The binder, a nanobody, covers a mostly helical face of a DUF982 domain-containing protein from Ensifer. This surface mixes hydrophobic side chains with polar and acidic ones and includes a short loop.

Target sequence: MVESWNKCVIISLPELDGAQIVWTPNKATVLLGENWPAASGVAYFDAVDKCSDAMVGTYPWEQVRVAFIAAIAEAKVTRLR

Starting nanobody: DVQLVESGGGLVQPGGSLRLSCAASESLSGIPIMAWYRQGPGEQRELVAVITRSGSPSYADSVKGRFTISRDNAKNMVYLLMSNLRPEDTAVYYCNRVLGGPWGQGTQVTVSS

The two are predicted to dock like this:
Amino acid sequence: MVESWNKCVIISLPELDGAQIVWTPNKATVLLGENWPAASGVAYFDAVDKCSDAMVGTYPWEQVRVAFIAAIAEAKVTRLR
Amino acid sequence: DVQLVESGGGLVQPGGSLRLSCAASESLSGIPIMAWYRQGPGEQRELVAVITRSGSPSYADSVKGRFTISRDNAKNMVYLLMSNLRPEDTAVYYCNRVLGGPWGQGTQVTVSS
Repeated sequence: MVESWNKCVIISLPELDGAQIVWTPNKATVLLGENWPAASGVAYFDAVDKCSDAMVGTYPWEQVRVAFIAAIAEAKVTRLR
Repeated sequence: DVQLVESGGGLVQPGGSLRLSCAASESLSGIPIMAWYRQGPGEQRELVAVITRSGSPSYADSVKGRFTISRDNAKNMVYLLMSNLRPEDTAVYYCNRVLGGPWGQGTQVTVSS
């Protein structure tokens, strides 16, 4: 069974064409590392930390989603959903 | 399989400095975020610093201003320069991709009078 969030997060990033639909901590990590406007700040580091913890099964994936949304807000990334 | 070999740890006095190195068996250019973790005695492994492929770093509050992460994609190396070390920095330090993979043996850092 493939794990995913109950609800996706949809964002627009300046360097990527089209909306980015994020269902998992793995996809969130790629965006945070490769396409994020600025790799800095408390919410950014927290989102990366929680994505890391989710891979070992010790952290709830829904709380990773919450942390990712906070990083979106911190970086002023456009959120479409 | 990616192998990661940490080195550069040792015994230092409080206020001292160390530079940790992480050698990867494969190219780092495809890895979005590399990280340093540490695990103190009786503690869970914690994320200390991260660095994006383009070289943008971010740090845990406990180490900001004292530690510097860097990566050399051409040499497949990640580094952690630790300055003004404190006893609470005592831990085994590991590097890895942020979203996992096999762990190396780590390198012990001990900060003690």

Numbering runs sequentially along each chain rather than by an antibody scheme. Every structure and every effect on binding here is computed, not measured. Each mutant is built on and compared with the parent sequence, the best design up to that point.

## Mutant 1: T52→D

With T52→D in CDR2, the binder is predicted to bind far less strongly. Threonine rests against target G33, while the aspartate mutant yields no reliable model of the complex. A negative charge may be unwelcome so near the target's acidic E34.

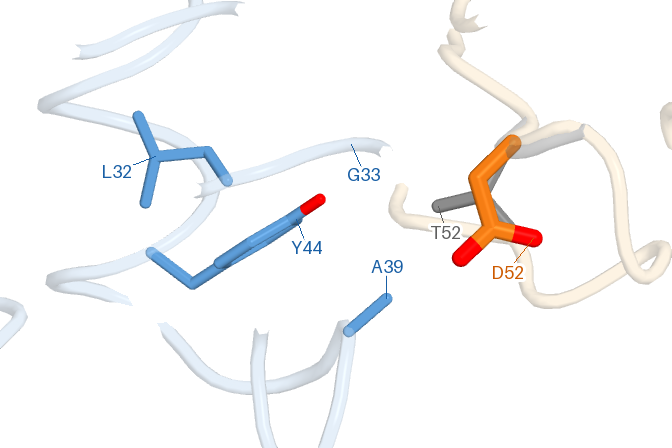
T52→D (old side chain gray, new orange) is overlaid on the parent's pose near target L32, G33, A39 and Y44 (blue). Dashes in these pictures mark polar contacts in a single prediction; the text counts only contacts that most of the models share.

## Mutant 2: Y59→I

The predicted outcome for Y59→I in CDR2 is a wash. Both side chains only graze target F45, so this position probably contributes little. Binder V50 loses its contact with F45 at no evident cost.

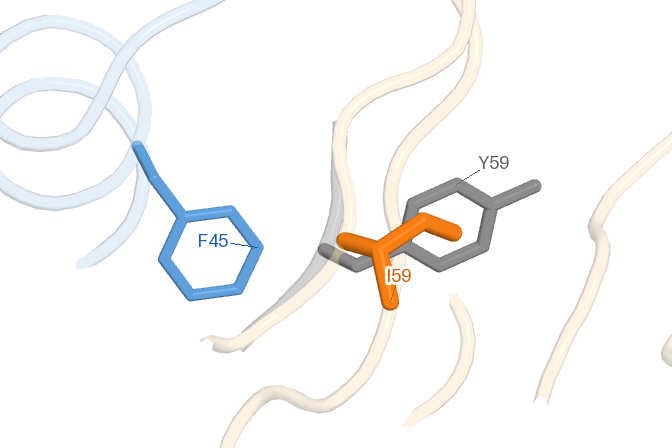
Y59→I is shown with target F45.

## Mutant 3: P32→G

Introducing P32→G into CDR1 sharply lowers predicted affinity. Proline sits against target V30, G33 and E34, and with glycine the binder cannot be placed with confidence. Losing the ring plausibly removes both packing surface and loop rigidity.

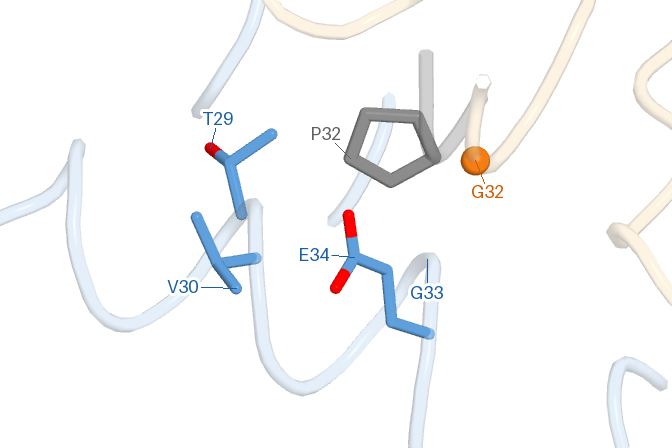
P32→G is shown with target T29, V30, G33 and E34.

## Mutant 4: L99→Q

L99→Q in CDR3 is probably tighter than the parent, by prediction. Leucine contacts target N26, T29 and M55. Glutamine keeps T29 and hydrogen-bonds to N26, which suggests that an amide suits this polar spot and outweighs the loss of M55 and of binder V50's contact with target F45. This mutant becomes the parent.

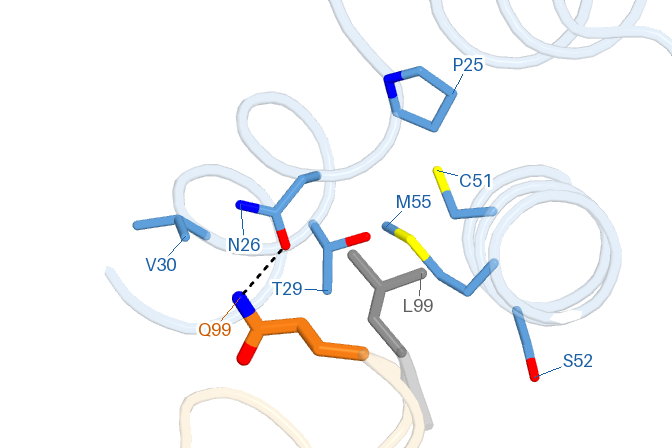
L99→Q is shown with target N26, T29 and M55.

## Mutant 5: I33→V

With I33→V in CDR1, the binder is expected to hold the target much more weakly. Isoleucine nestles against target L32, G33 and V48, whereas valine only skims T29, G33 and V48. One carbon shorter, it apparently leaves this hydrophobic patch underfilled.

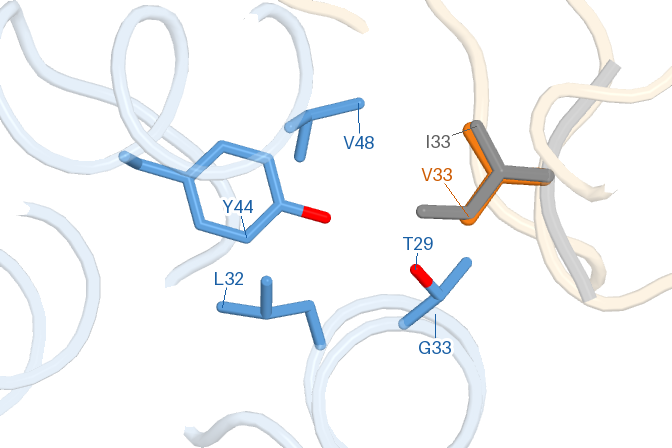
I33→V is shown with target T29, L32, G33 and V48.

## Mutant 6: Q99→A

The computed result for Q99→A is a large loss, with no dependable pose. Alanine cannot replace glutamine's hydrogen bond to target N26 and offers little to T29. Since leucine holds a pose without that bond, side-chain reach probably matters too.

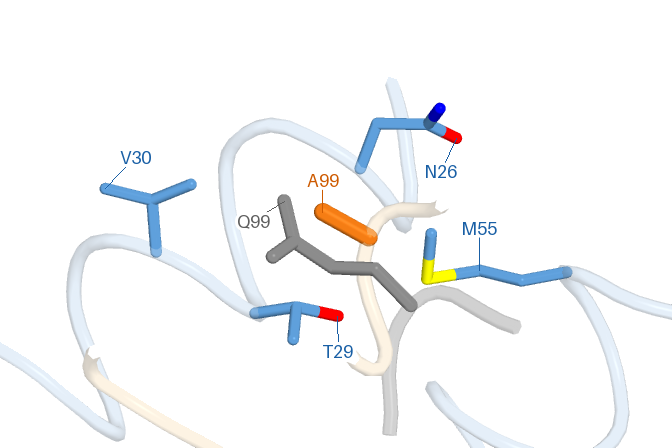
Q99→A is shown with target N26, T29, V30 and M55.

## Mutant 7: V98→F

Putting V98→F into CDR3 greatly reduces predicted affinity. Valine fits among target T29, V48 and S52, but the phenylalanine mutant has no convincing docked structure. The ring is likely too bulky for that space.

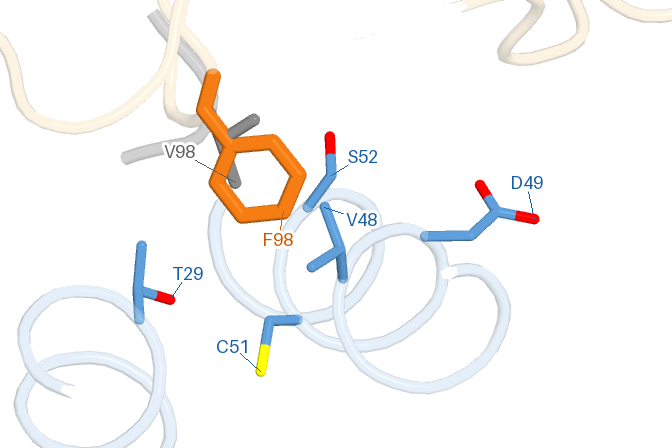
V98→F is shown with target T29, V48, C51 and S52.

## Mutant 8: R53→P

R53→P in CDR2 is probably far looser than the parent, according to the prediction. Arginine lies against target E34 and forms a salt bridge with it. Proline removes the charge and constrains the backbone, either of which could explain why no trustworthy pose emerges.

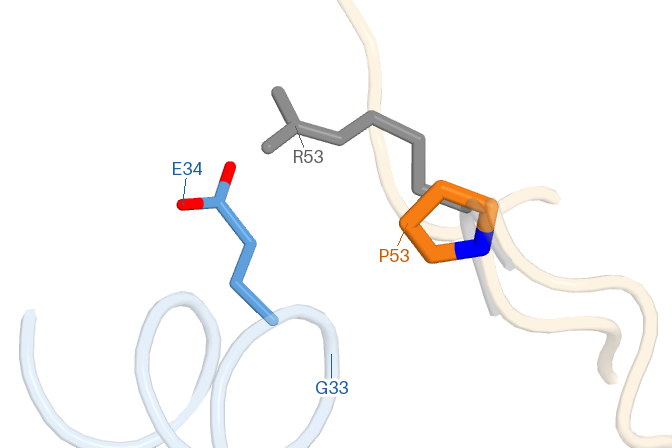
R53→P is overlaid on the parent's pose beside target G33 and E34.

## Mutant 9: R53→K

With R53→K, the binder is predicted to bind more strongly. Lysine keeps the packing and salt bridge with target E34, and its backbone now hydrogen-bonds to the backbone of target G33. The smaller charged group may let the loop settle closer. The parent now carries L99→Q + R53→K.

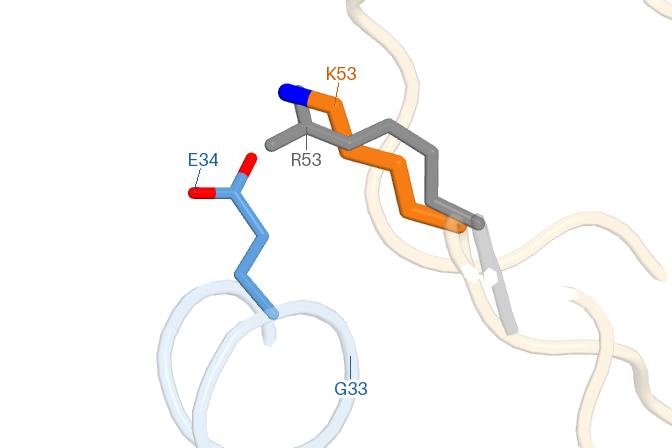
R53→K is shown with target G33 and E34.

## Mutant 10: I33→W

The modelled outcome for I33→W is a large loss. Isoleucine lies against target T29, L32, G33 and V48. Tryptophan keeps T29 and V48, reaches M55 and hydrogen-bonds to S52, but the binder shifts.

Binder L47 moves from target F45 to M55 and V56, and binder V50 meets target S52. Binder P32 leaves target V30, and binder Y37 loses its hydrogen bond to target S52. The large ring seems to gain contacts by displacing a better fit.

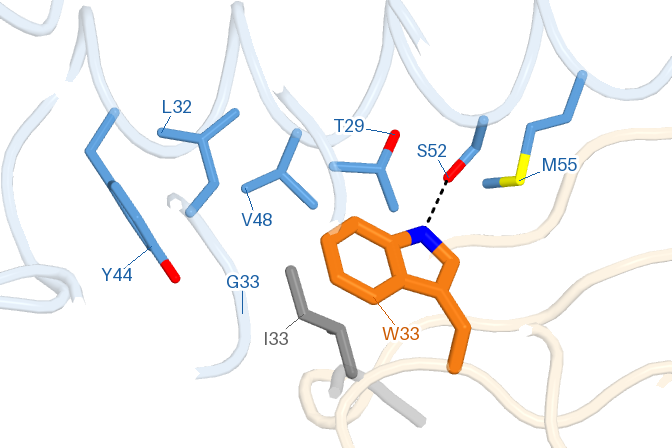
I33→W is shown with target T29, L32, G33, V48, S52 and M55.

## Mutant 11: P32→A

Introducing P32→A cuts predicted affinity steeply. Proline's contacts with target V30, G33 and E34 give way to an uncertain pose. A methyl group does not rescue the loss seen with glycine, pointing to the ring's shape or stiffness.

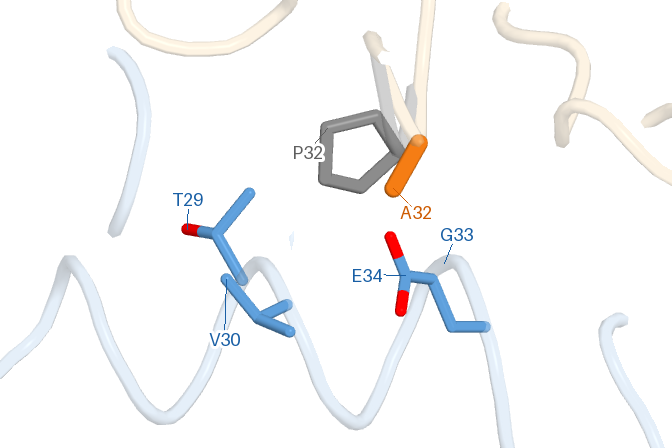
P32→A is overlaid on the parent's pose near target T29, V30, G33 and E34.

## Mutant 12: K53→T

K53→T is computed as probably looser than the parent. Threonine only brushes target G33 and E34, losing lysine's salt bridge and backbone hydrogen bond. It appears to lack the length and charge to engage the glutamate.

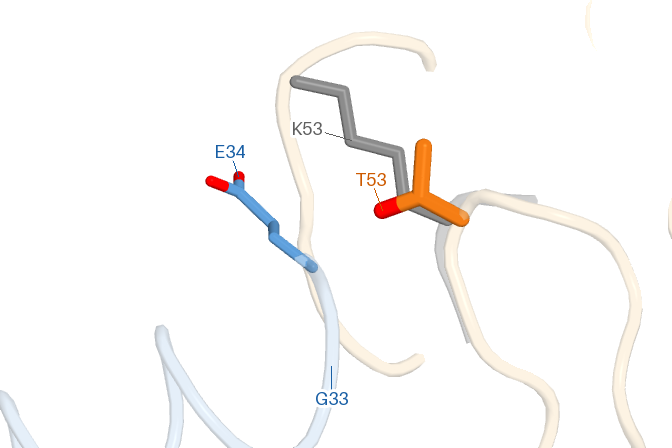
K53→T is shown with target G33 and E34.

## Mutant 13: I33→V

With I33→V, this time alongside K53, predicted binding is again far weaker. Isoleucine's close fit against target T29, L32, G33 and V48 dwindles to glancing contact, with L32 out of reach. The lysine evidently does not compensate.

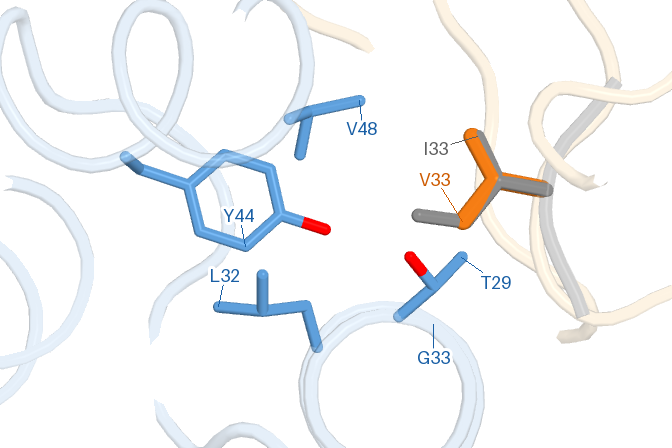
I33→V is shown with target T29, L32, G33, Y44 and V48.

## Mutant 14: S58→G

The predicted result for S58→G in CDR2 is a large loss. Serine leans on target Y44, while glycine leaves it and scarcely meets A39 and F45. Lost packing and a more flexible backbone may both contribute.

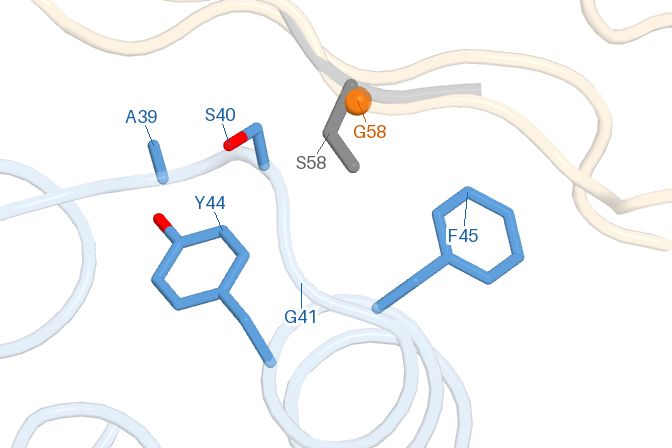
S58→G is shown with target A39, Y44 and F45.

## Mutant 15: K53→Y

Introducing K53→Y lowers expected affinity drastically, leaving no credible pose. Lysine bonds to target G33 and E34, and neutral tyrosine cannot reproduce the salt bridge. Threonine also lacks charge but costs less, so the ring's bulk may add to the penalty.

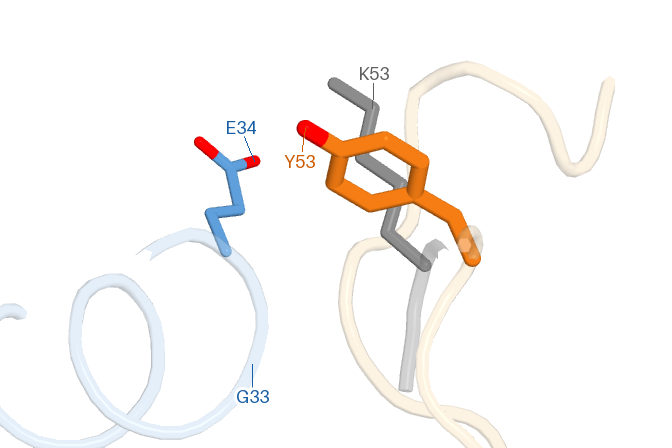
K53→Y is overlaid on the parent's pose beside target G33 and E34.

## Mutant 16: T52→R

T52→R is probably indistinguishable from the parent in predicted binding. Arginine keeps threonine's contact with target G33, lies against Y44, and hydrogen-bonds to S40, Y44 and the backbone of W36 and P37. These contacts do not explain the lack of gain. Room for arginine does suggest that aspartate's problem is charge rather than size. The parent keeps T52.

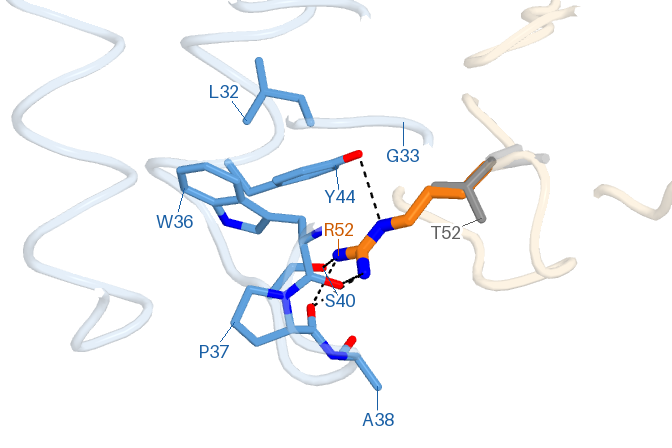
T52→R is shown with target G33, W36, P37, S40 and Y44.

## Mutant 17: V98→F

With V98→F on the K53 parent, the binder is again expected to bind much less strongly. Valine's seat among target T29, V48 and S52 is replaced by no reliable pose, consistent with a tight limit on size.

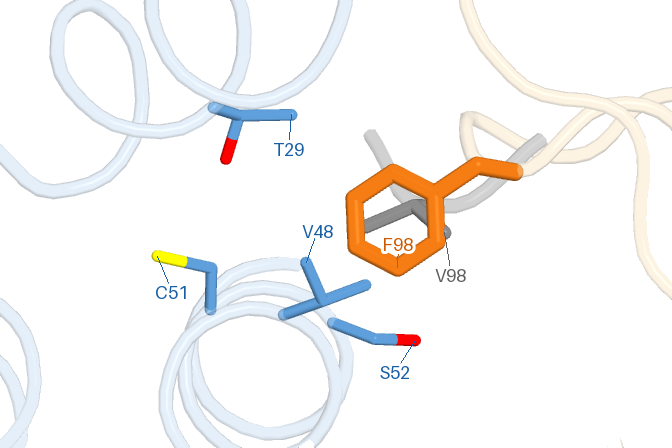
V98→F is shown with target T29, V48, C51 and S52.

## Mutant 18: S58→V

The computed outcome for S58→V is a wash. Valine retains serine's contact with target Y44 and adds S40 and F45. Taken with glycine, this suggests that a small side chain is needed but the hydroxyl is not. S58 stays.

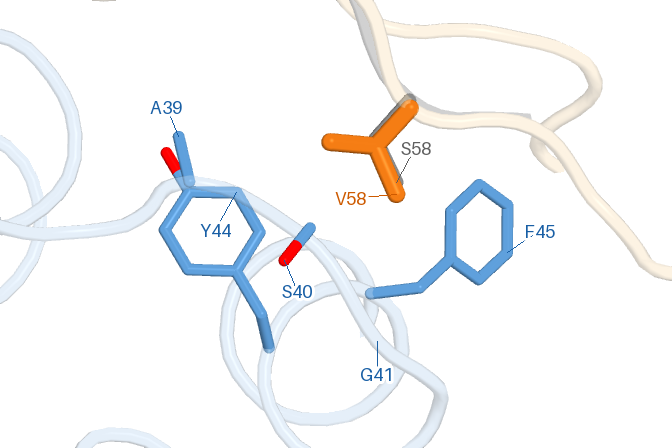
S58→V is shown with target S40, Y44 and F45.

## Mutant 19: V50→I

Introducing V50→I into CDR2 leaves predicted affinity essentially unchanged. Valine contacts target F45, and isoleucine extends to Y44 and V48 as well. The patch seems to accept the extra carbon without rewarding it, and V50 stays.

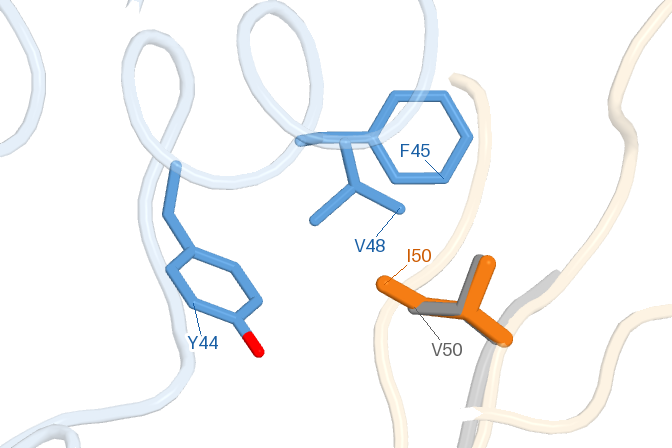
V50→I is shown with target Y44, F45 and V48.

## The final design

The best design overall carries L99→Q + R53→K. It is predicted to bind far better than the starting nanobody, though its modelled interface is only moderately confident.

Final sequence: DVQLVESGGGLVQPGGSLRLSCAASESLSGIPIMAWYRQGPGEQRELVAVITKSGSPSYADSVKGRFTISRDNAKNMVYLLMSNLRPEDTAVYYCNRVQGGPWGQGTQVTVSS

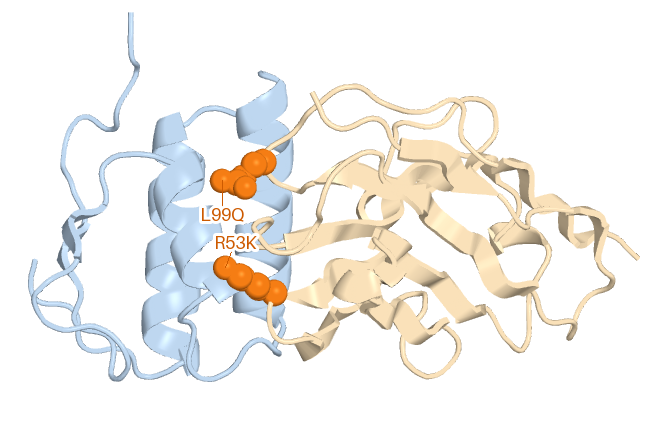
The final complex shows the target in pale blue and the binder in pale orange, with Q99 and K53 as orange spheres.

## What this target wants

The predictions favor a closely fitted nonpolar core: binder P32 over target V30, G33 and E34; binder I33 against target T29, L32, G33 and V48; and binder V98 among target T29, V48 and S52. Around it, they favor a positive side chain at binder 53 for target E34, with lysine ahead of arginine, and glutamine at binder 99 for target N26.

Binder 58 does equally well with serine or valine against target Y44. Binder 50, 52 and 59 also tolerate substitutions, with no predicted gain. In the framework, binder L47 and A60 cover target F45 and binder Y37 hydrogen-bonds to target S52, though their importance is untested.

On the binder, the predictions argue against replacing P32, shrinking I33, large aromatics at 33 or 98, aspartate at 52, losing the charge at 53, glycine at 58 and alanine at 99. Extra contacts alone do not reliably improve predicted binding, and both gains come from refining a polar interaction at a position already touching the target.